# Minibinder design against a Flavobacteriales response regulator

The target was a response regulator from Flavobacteriales bacterium, possibly a single domain of the protein.

Target sequence: MTELIAPPMLDTSPLHVMLVDDEDDYHLITRMMLRKAGFLGRLTVFMDPNEAMDHLKNGQDRPDVLLVDINMPATNGFEFLTECQQQDLITCGSTTVVMCSSSNRPVDMEQASRTGCVQEYIEKPLTAEQFNRIAAGHFQRLHHRVNA

Starting binder sequence: MTWEEFDRELARLEGEQRRRGIDLSEDVRAFRRARRILAKLSKARGDAQYWAAELMEEFREVVIRRSQ

Folding the sequences together gives this model.
């Protein structure tokens, strides 16, 4: 069975990943990790959560996976998610929401849990292995919802 | 690969390509910024050697693409 331990067998070409993180250099790191994961879909990136929100308000390009940095200056990741939920810009369960942090503070993990919308909390940087797990989980949740 | 080794190799590759007429200065600036972020993150995780190697592998791909 050794040759069956392979990369995820998911076709990620239809997958849209959105990253909201005020460090554009982290966007490079994320692109690097997605490429190493074999990601074939589309990555859209925003440094400014307000621009991400405006994009979502235009309604027709909602992400499958939303990666949100917690520590952004004017509007932090929690405030961004709260506003997105209040305005129905994301559908929890259809969009897999991942909070990303440079630290692993229990307070932030508890706050992420209280949103009711965050599927995972990760410590930056996102690895290829973590992304493949997140993508697999997304497809499994979407498959259950459609076939149920 | 340590972050010191990363810094030396980055500078070496830039110089080598400059002698061939290829200007990587914007790429090097971007990778130095990414290196700074990764160095901070990898310190807390204890995986600096992994991330320095991964970032250098990415830069080598940039060098290949710009040389074509």
């Amino acid at each position: 069975m050794t040759e069956l331990i392979a990369p995820p067998m998911l076709d990620t070409s239809p997958l849209h990943v959105m990253l909201v993180d005020d460090e554009d250099d982290y966007h490079l790191i994320t692109r690097m990790m997605l490429r190493k994961a074999g990601f074939l879909g589309r990555l859209t990136v925003f440094m400014d959560p307000n621009e991400a929100m405006d994009h979502l308000k235009n309604g027709q390009d909602r992400p499958d996976v939303l990666l949100v940095d917690i520590n952004m200056p004017a509007t932090n990741g929690f405030e961004f998610l709260t506003e997105c939920q209040q305005q129905d810009l994301i559908t929890c369960g259809s969009t897999t929401v991942v909070m990303c942090s440079s630290s692993n503070r229990p307070v932030d993990m508890e706050q992420a849990s209280r949103t009711g919308c965050v599927q995972e909390y990760i410590e930056k940087p996102l690895t290829a292995e973590q992304f493949n797990r997140i993508a697999a989980g997304h497809f499994q949740r979407l498959h259950h919802r459609v076939n149920a | 690969m340590t972050w010191e080794e990363f810094d030396r190799e980055l500078a070496r590759l830039e110089g080598e390509q400059r002698r061939r007429g290829i200007d990587l200065s914007e790429d090097v600036r971007a990778f130095r910024r990414a290196r700074r972020i990764l160095a901070k993150l990898s310190k807390a995780r204890g995986d600096a050697q992994y991330w320095a190697a991964e970032l250098m592998e990415e830069f080598r791909e940039v060098v290949i693409r710009r040389s074509q």

All structures and binding outcomes described here were computed, and none was measured.

## Step 1: R33Y

Replacing Arg33, on the binder's second helix, with tyrosine was predicted to impair binding severely. The arginine had lain against the target's Asp25 and formed a salt bridge with it. A neutral aromatic ring could not supply that charge pairing, which may be why the variant could not be placed reliably on the target.

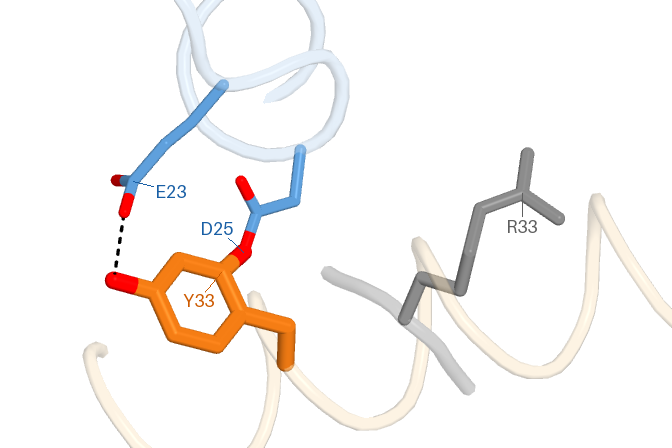
R33Y near the target's Glu23 and Asp25, with the old side chain in gray, the new one in orange and target residues in blue. These views use one predicted model apiece and draw its polar contacts as dashes; the text counts only contacts that most of the models share.

## Step 2: R33E

With glutamate at binder position 33, predicted affinity fell, and the binding geometry was uncertain. An acid now stood where arginine had paired with the target's Asp25. Both replacements suggested a need for positive charge here, although charge alone did not explain why glutamate cost less than tyrosine.

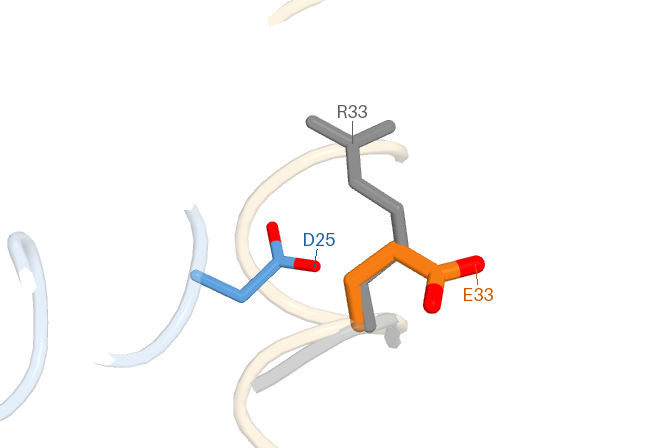
R33E beside the target's Asp25.

## Step 3: L38N

Changing the binder's Leu38 to asparagine made predicted affinity fall sharply. From the second helix, the leucine had rested against the target's Ile29 and Pro125. No dependable complex emerged for the variant, plausibly because a short polar amide was a poor partner for these nonpolar side chains.

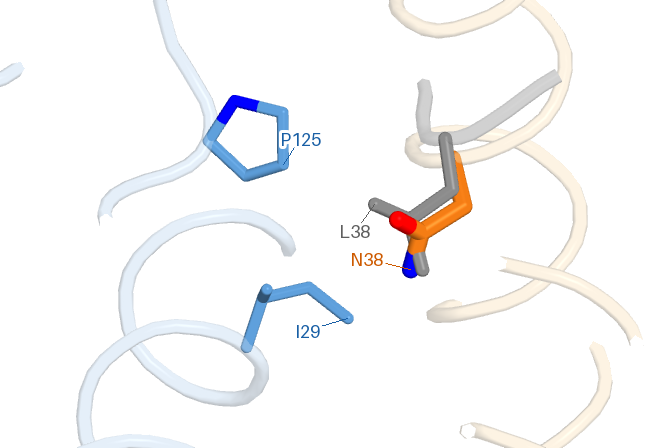
L38N with the target's Ile29 and Pro125.

## Step 4: L41N

Asparagine in place of Leu41, further along the same helix, was predicted to improve binding greatly. The leucine had touched the target's loop residues Lys124 and Pro125, as well as Ser102. The asparagine kept only Pro125, and the binder settled into a shifted position.

Binder Arg33 gained a salt bridge with target Asp24, Ile37 moved from target Glu23 to Pro125, and Trp51 traded Pro125 for target Lys36. Binder Arg45 lost its hydrogen bond to the backbone of target Glu123. The benefit may have come from a smaller, polar side chain allowing this new fit. L41N was carried forward.

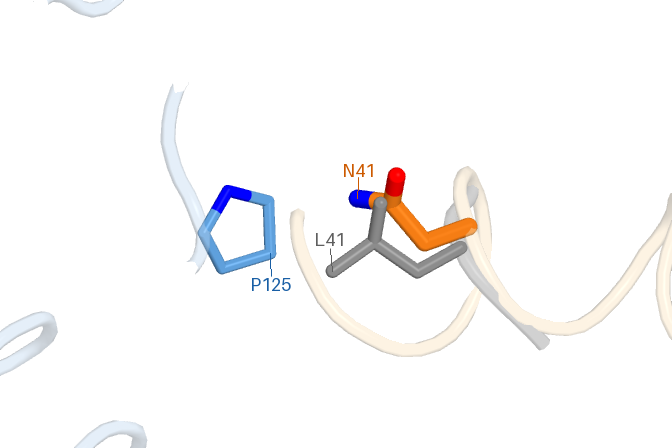
L41N at the target's Pro125, with the old binder superimposed on the new pose.

## Step 5: R35E

Reversing the charge of the binder's Arg35 lowered predicted affinity steeply relative to the best design so far. Neither arginine nor glutamate at this second-helix position made lasting contact with the target, so the contacts offered no explanation. An effect on the binder's own fold or overall charge was possible.

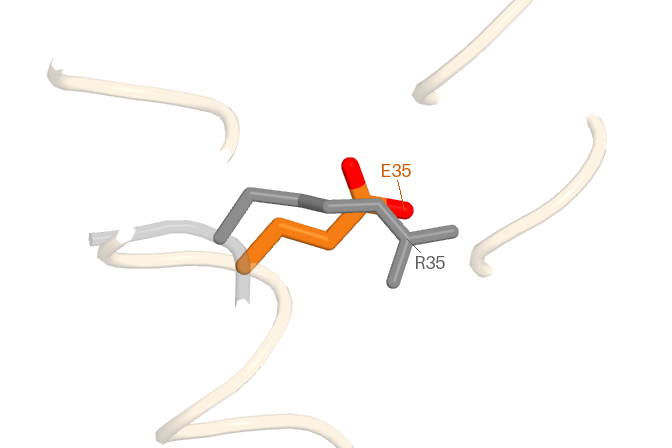
R35E on the binder, with no target residue near enough to draw.

## Step 6: Y50F

Phenylalanine at Tyr50, on the binder's third helix, was predicted to impair binding markedly. The tyrosine had leaned on the target's Lys36, whereas phenylalanine only grazed it, and binder Leu55 also lost touch with target Leu28. Since the rings differed only by a hydroxyl, that group may have helped seat the side chain beside the charged lysine.

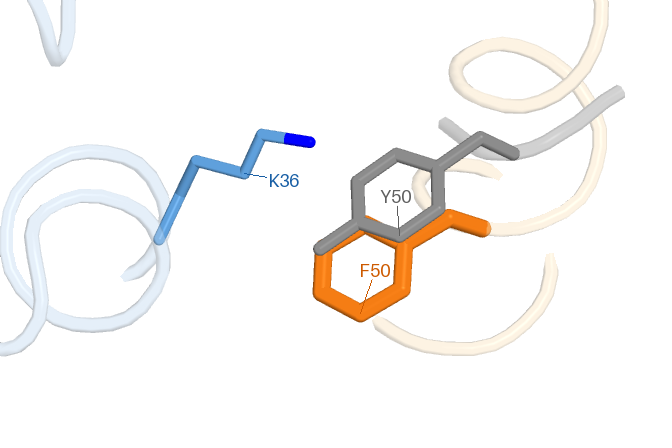
Y50F next to the target's Lys36.

## Step 7: L38V

Predicted affinity fell a long way when the binder's Leu38 became valine. In the best design so far, the leucine lay against the target's Ile29, and the variant had no trustworthy binding arrangement. Valine was still hydrophobic, but shorter and less suited to a helix. Taken with L38N, this suggested that the position needed leucine's reach and shape as well as its nonpolar character.

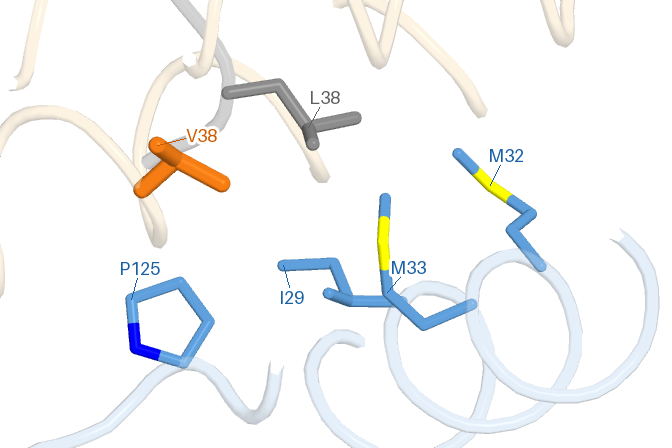
L38V among the target's Ile29, Met32, Met33 and Pro125.

## Step 8: R45E

Swapping the binder's Arg45 for glutamate left predicted affinity essentially unchanged. Since the shift in step 4, this second-helix arginine had only brushed the target's Thr127, and the glutamate found no stable partner. There was apparently little interaction to lose, and the replacement was not kept.

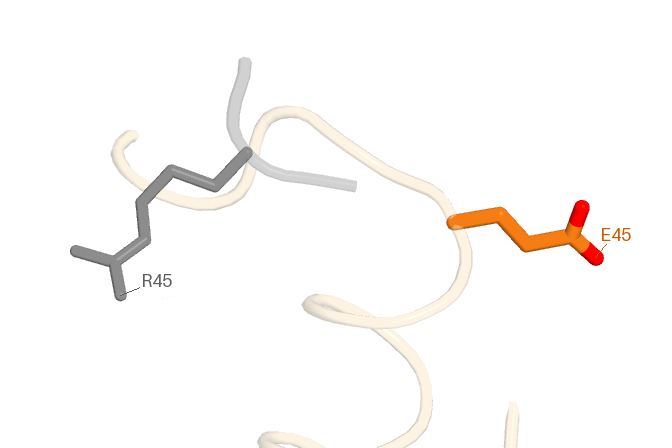
R45E, with the old binder superimposed on the new pose and no target residue close enough to show.

## Step 9: N41V+L55Y+E58A

Together, N41V, L55Y and E58A were predicted to impair binding heavily. Binder Asn41 had touched the target's Pro125. On the third helix, Leu55 and Glu58 had both covered target Leu28 and Met32, with Glu58 also forming a salt bridge to target Arg35.

The variant's placement was too uncertain to interpret. Tyrosine may have crowded the patch, alanine may have left it exposed, or valine may have undone the fit that asparagine allowed. These effects could not be separated.

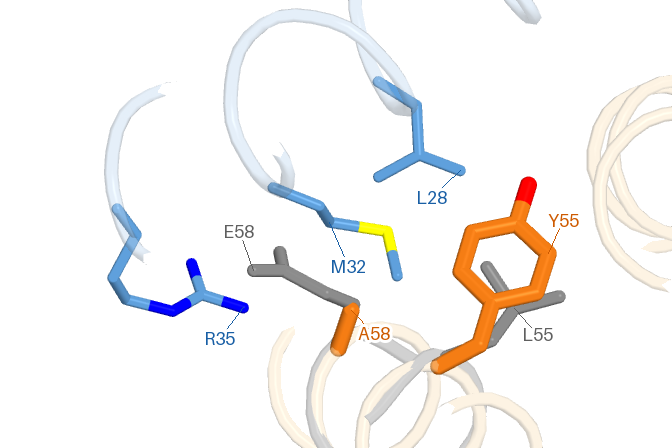
E58A and L55Y near the target's Leu28, Met32 and Arg35, with the variant overlaid on the earlier design's pose.

## Step 10: A34I

Predicted affinity rose when Ala34, on the binder's second helix, was enlarged to isoleucine. Alanine had reached only the target's Ile29, while isoleucine also met Asp25 and Leu28. The larger hydrophobic side chain probably filled spare room against the target helix. The gain came even though binder Arg33 lost its salt bridge with target Asp24 and binder Leu55 left target Leu28. A34I joined L41N in the best design so far.

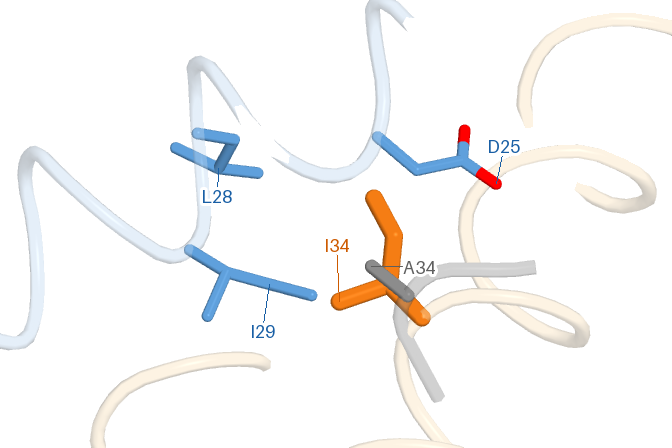
A34I against the target's Asp25, Leu28 and Ile29.

## Step 11: F31Y+I34Y+E58W

The aromatic replacements F31Y, I34Y and E58W brought a large fall in predicted affinity. Binder Phe31, Ile34 and Glu58 had all converged on the target's Leu28, and Glu58 had also paired with target Arg35. No reliable bound structure was obtained. Added bulk around the same leucine may have overfilled the interface, but no individual replacement could be blamed.

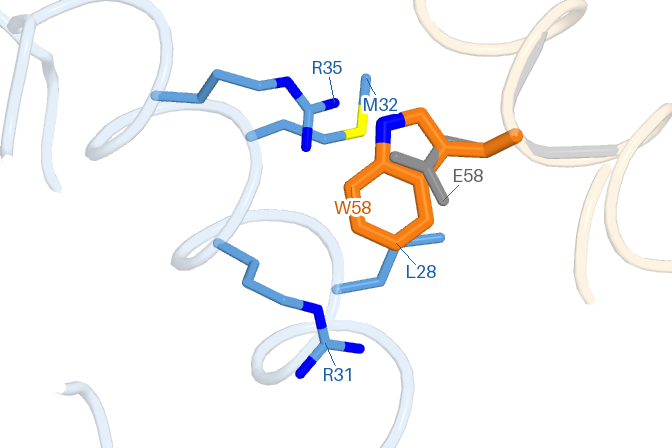
E58W with the target's Leu28, Arg31, Met32 and Arg35, the variant being overlaid on the earlier design's pose.

## Step 12: L55Q

Glutamine in place of the binder's Leu55 was predicted to impair binding substantially. The leucine had sat against the target's Met32, and the variant could not be positioned with any certainty. A polar amide probably suited the methionine poorly, and it may also have disturbed the packing of the binder's own helices.

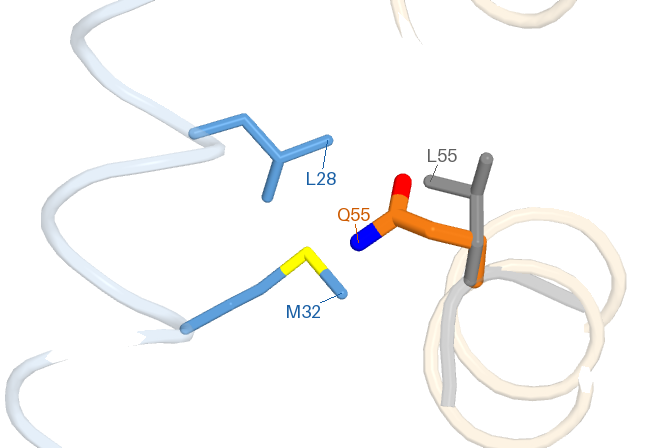
L55Q by the target's Leu28 and Met32, with the variant overlaid on the earlier design's pose.

## Step 13: A30K+R45I+I64V

The combination of A30K, R45I and I64V was predicted to improve binding. On the binder's second helix, Ala30 had scarcely reached the target's Asp25, whereas Lys30 formed a salt bridge with Asp24. Binder Arg45, which by then touched target Thr127 and paired with Glu129, gave way to an isoleucine resting on target Met33. Binder position 64 had no persistent target contact before or after, and Ile37 lost touch with target Pro125.

The new charge pair and the hydrophobic contact were both plausible contributors, but neither was tested alone. All three replacements were carried forward.

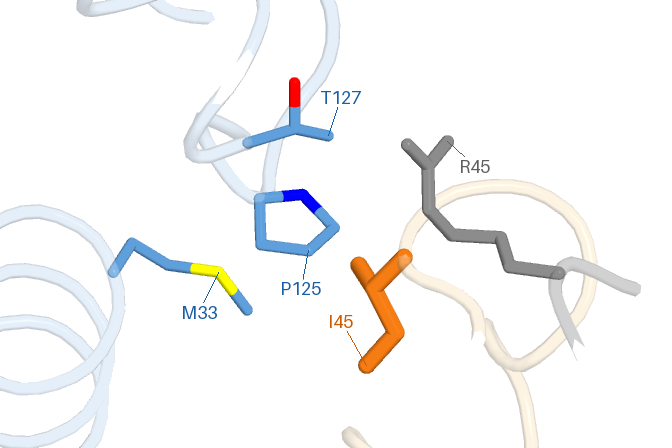
R45I near the target's Met33, Pro125 and Thr127, with the old binder superimposed on the new pose.

## Step 14: I37W+W51Q+E54Y

With I37W, W51Q and E54Y, predicted affinity fell far below that of the best design so far. Binder Trp37 kept the target's Ile29 but exchanged Tyr26 for Pro125. Gln51 retained only target Met32, where tryptophan had also covered Met33 and Lys36. Tyr54 gave up the salt bridge to target Arg35 and instead spread over Leu28, Arg31, Met32 and Arg35.

Binder Leu38 and Tyr50 gained contact with target Met32, the latter also hydrogen bonding to its backbone. Meanwhile, binder Arg33, Ile34 and Asn41 lost close contact with target Asp25, Leu28 and Pro125, respectively. The new contacts apparently did not make up for the lost ones.

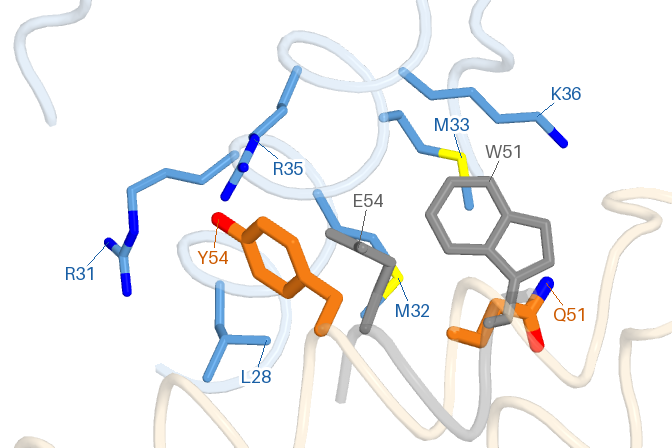
E54Y and W51Q facing the target's Leu28, Arg31, Met32, Met33, Arg35 and Lys36.

## Step 15: I34P

Proline at binder position 34 was predicted to impair binding. It touched the target's Asp25, Leu28 and Ile29, just as isoleucine had. However, binder Lys30 lost its salt bridge with target Asp24, while Arg33 and Glu58 gained bridges to target Glu23 and Arg31. Lacking a backbone amide hydrogen, proline may have strained the helix, and it offered less hydrophobic bulk.

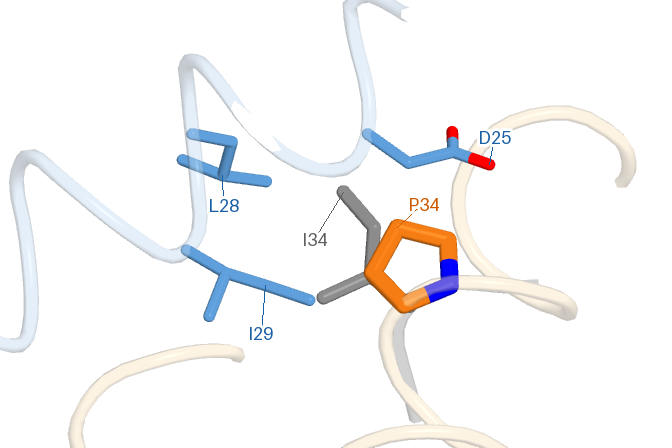
I34P with the target's Asp25, Leu28 and Ile29.

## Step 16: I37L+I45M+E54A

Predicted affinity fell after the replacements I37L, I45M and E54A. Binder Leu37 held on to the target's Ile29 but lost Tyr26, and Met45 lay against target Pro125 instead of Met33. Ala54 could not bridge to target Arg35 and only skimmed Met32. Binder Asp47 gained a salt bridge with target Lys36, while Arg33 lay less closely against target Asp25. Altered hydrophobic fit and the missing charge at position 54 could each have contributed.

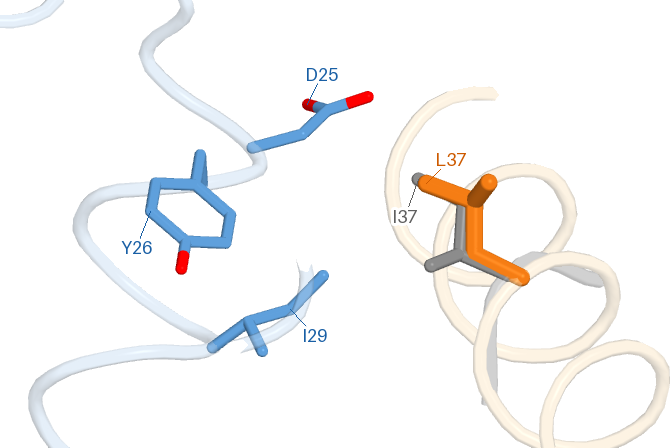
I37L beside the target's Asp25, Tyr26 and Ile29.

## Step 17: E58R

Turning the binder's Glu58 into arginine made no clear difference to predicted affinity. The arginine still lay across the target's Leu28 and Met32, although the salt bridge to target Arg35 became a close approach of like charges. Binder Glu54 gained contact with Met32. A long side chain covering the hydrophobic patch therefore seemed to matter more at position 58 than the sign of its charge. Glu58 was retained.

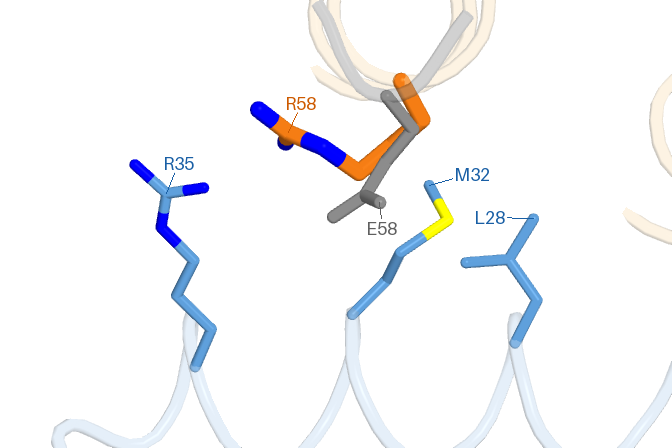
E58R over the target's Leu28, Met32 and Arg35.

## Step 18: R33K+Y50S+E58P

Applied together, R33K, Y50S and E58P were predicted to impair binding. Binder Lys33 preserved the salt bridge with the target's Asp25 and added another with Glu23, though it lacked arginine's close packing. Ser50 no longer reached target Lys36, and Pro58 kept target Leu28 but lost Met32 and Arg35. Binder Glu54 also lost its bridge to target Arg35, while Leu38 gained target Met32. The missing ring and a proline within the third helix were both likely liabilities, so lysine could not be judged separately.

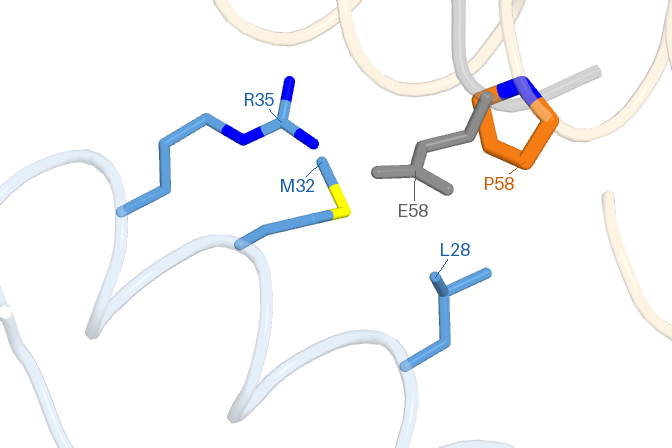
E58P near the target's Leu28, Met32 and Arg35.

## Step 19: F31S+R33L+E54D

The set F31S, R33L and E54D sent predicted affinity sharply down. Binder Ser31 lost phenylalanine's contact with the target's Leu28, and Leu33 made only glancing contact with target Asp25, without a salt bridge. Asp54 kept the bridge to target Arg35 and touched Met32, while binder Asp47 paired with target Lys36. The losses on the second helix seemed the likelier cause, consistent with the earlier removals of positive charge at position 33.

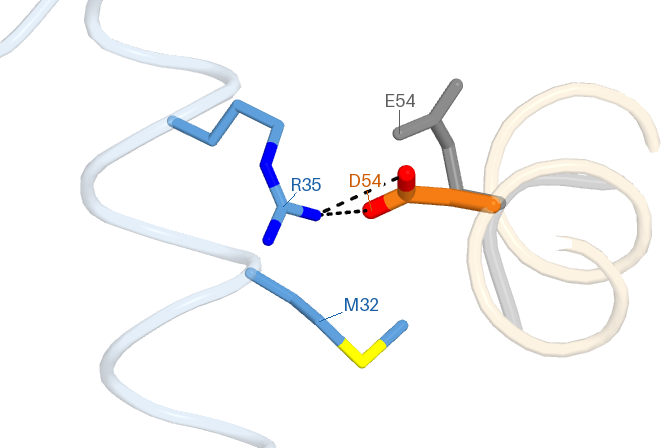
E54D alongside the target's Met32 and Arg35.

## The final design and what the target favors

The best design overall came from step 13 and carried A30K+A34I+L41N+R45I+I64V. Its predicted affinity was far higher than that of the starting binder, and its interface was modelled with confidence.

Final binder sequence: MTWEEFDRELARLEGEQRRRGIDLSEDVRKFRRIRRILAKNSKAIGDAQYWAAELMEEFREVVVRRSQ

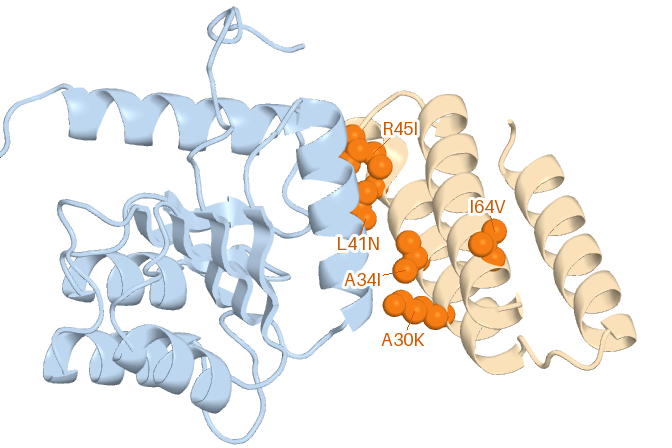
The whole final complex, with the target in pale blue, the binder in pale orange and side chains that differ from the start as orange spheres.

The predictions favored hydrophobic cover for the target's helical patch of Leu28, Ile29, Met32 and Met33. The binder supplied it with Phe31, Ile34, Ile37, Ile45, Trp51 and Leu55, supported by Leu38. Single replacements backed isoleucine over alanine or proline at 34, and leucine at 38 and 55. Evidence for the other positions came from contacts and combined replacements.

Around that patch, the models favored positive binder residues facing the target's acids, with Arg33 at Asp25 and, less certainly, Lys30 at Asp24. Binder Glu54 paired with target Arg35, while position 58 accepted a long side chain of either charge. Tyrosine was preferred to phenylalanine at binder position 50, against target Lys36. Asparagine at 41, beside target Pro125, gave the largest predicted gain.

The predictions argued against removing the positive charge at binder position 33, shortening Leu38, making 38 or 55 polar, placing proline in the contacting helices, or crowding several larger rings around target Leu28. They also favored keeping the binder's own Arg35 over glutamate, even though it had no steady contact with the target.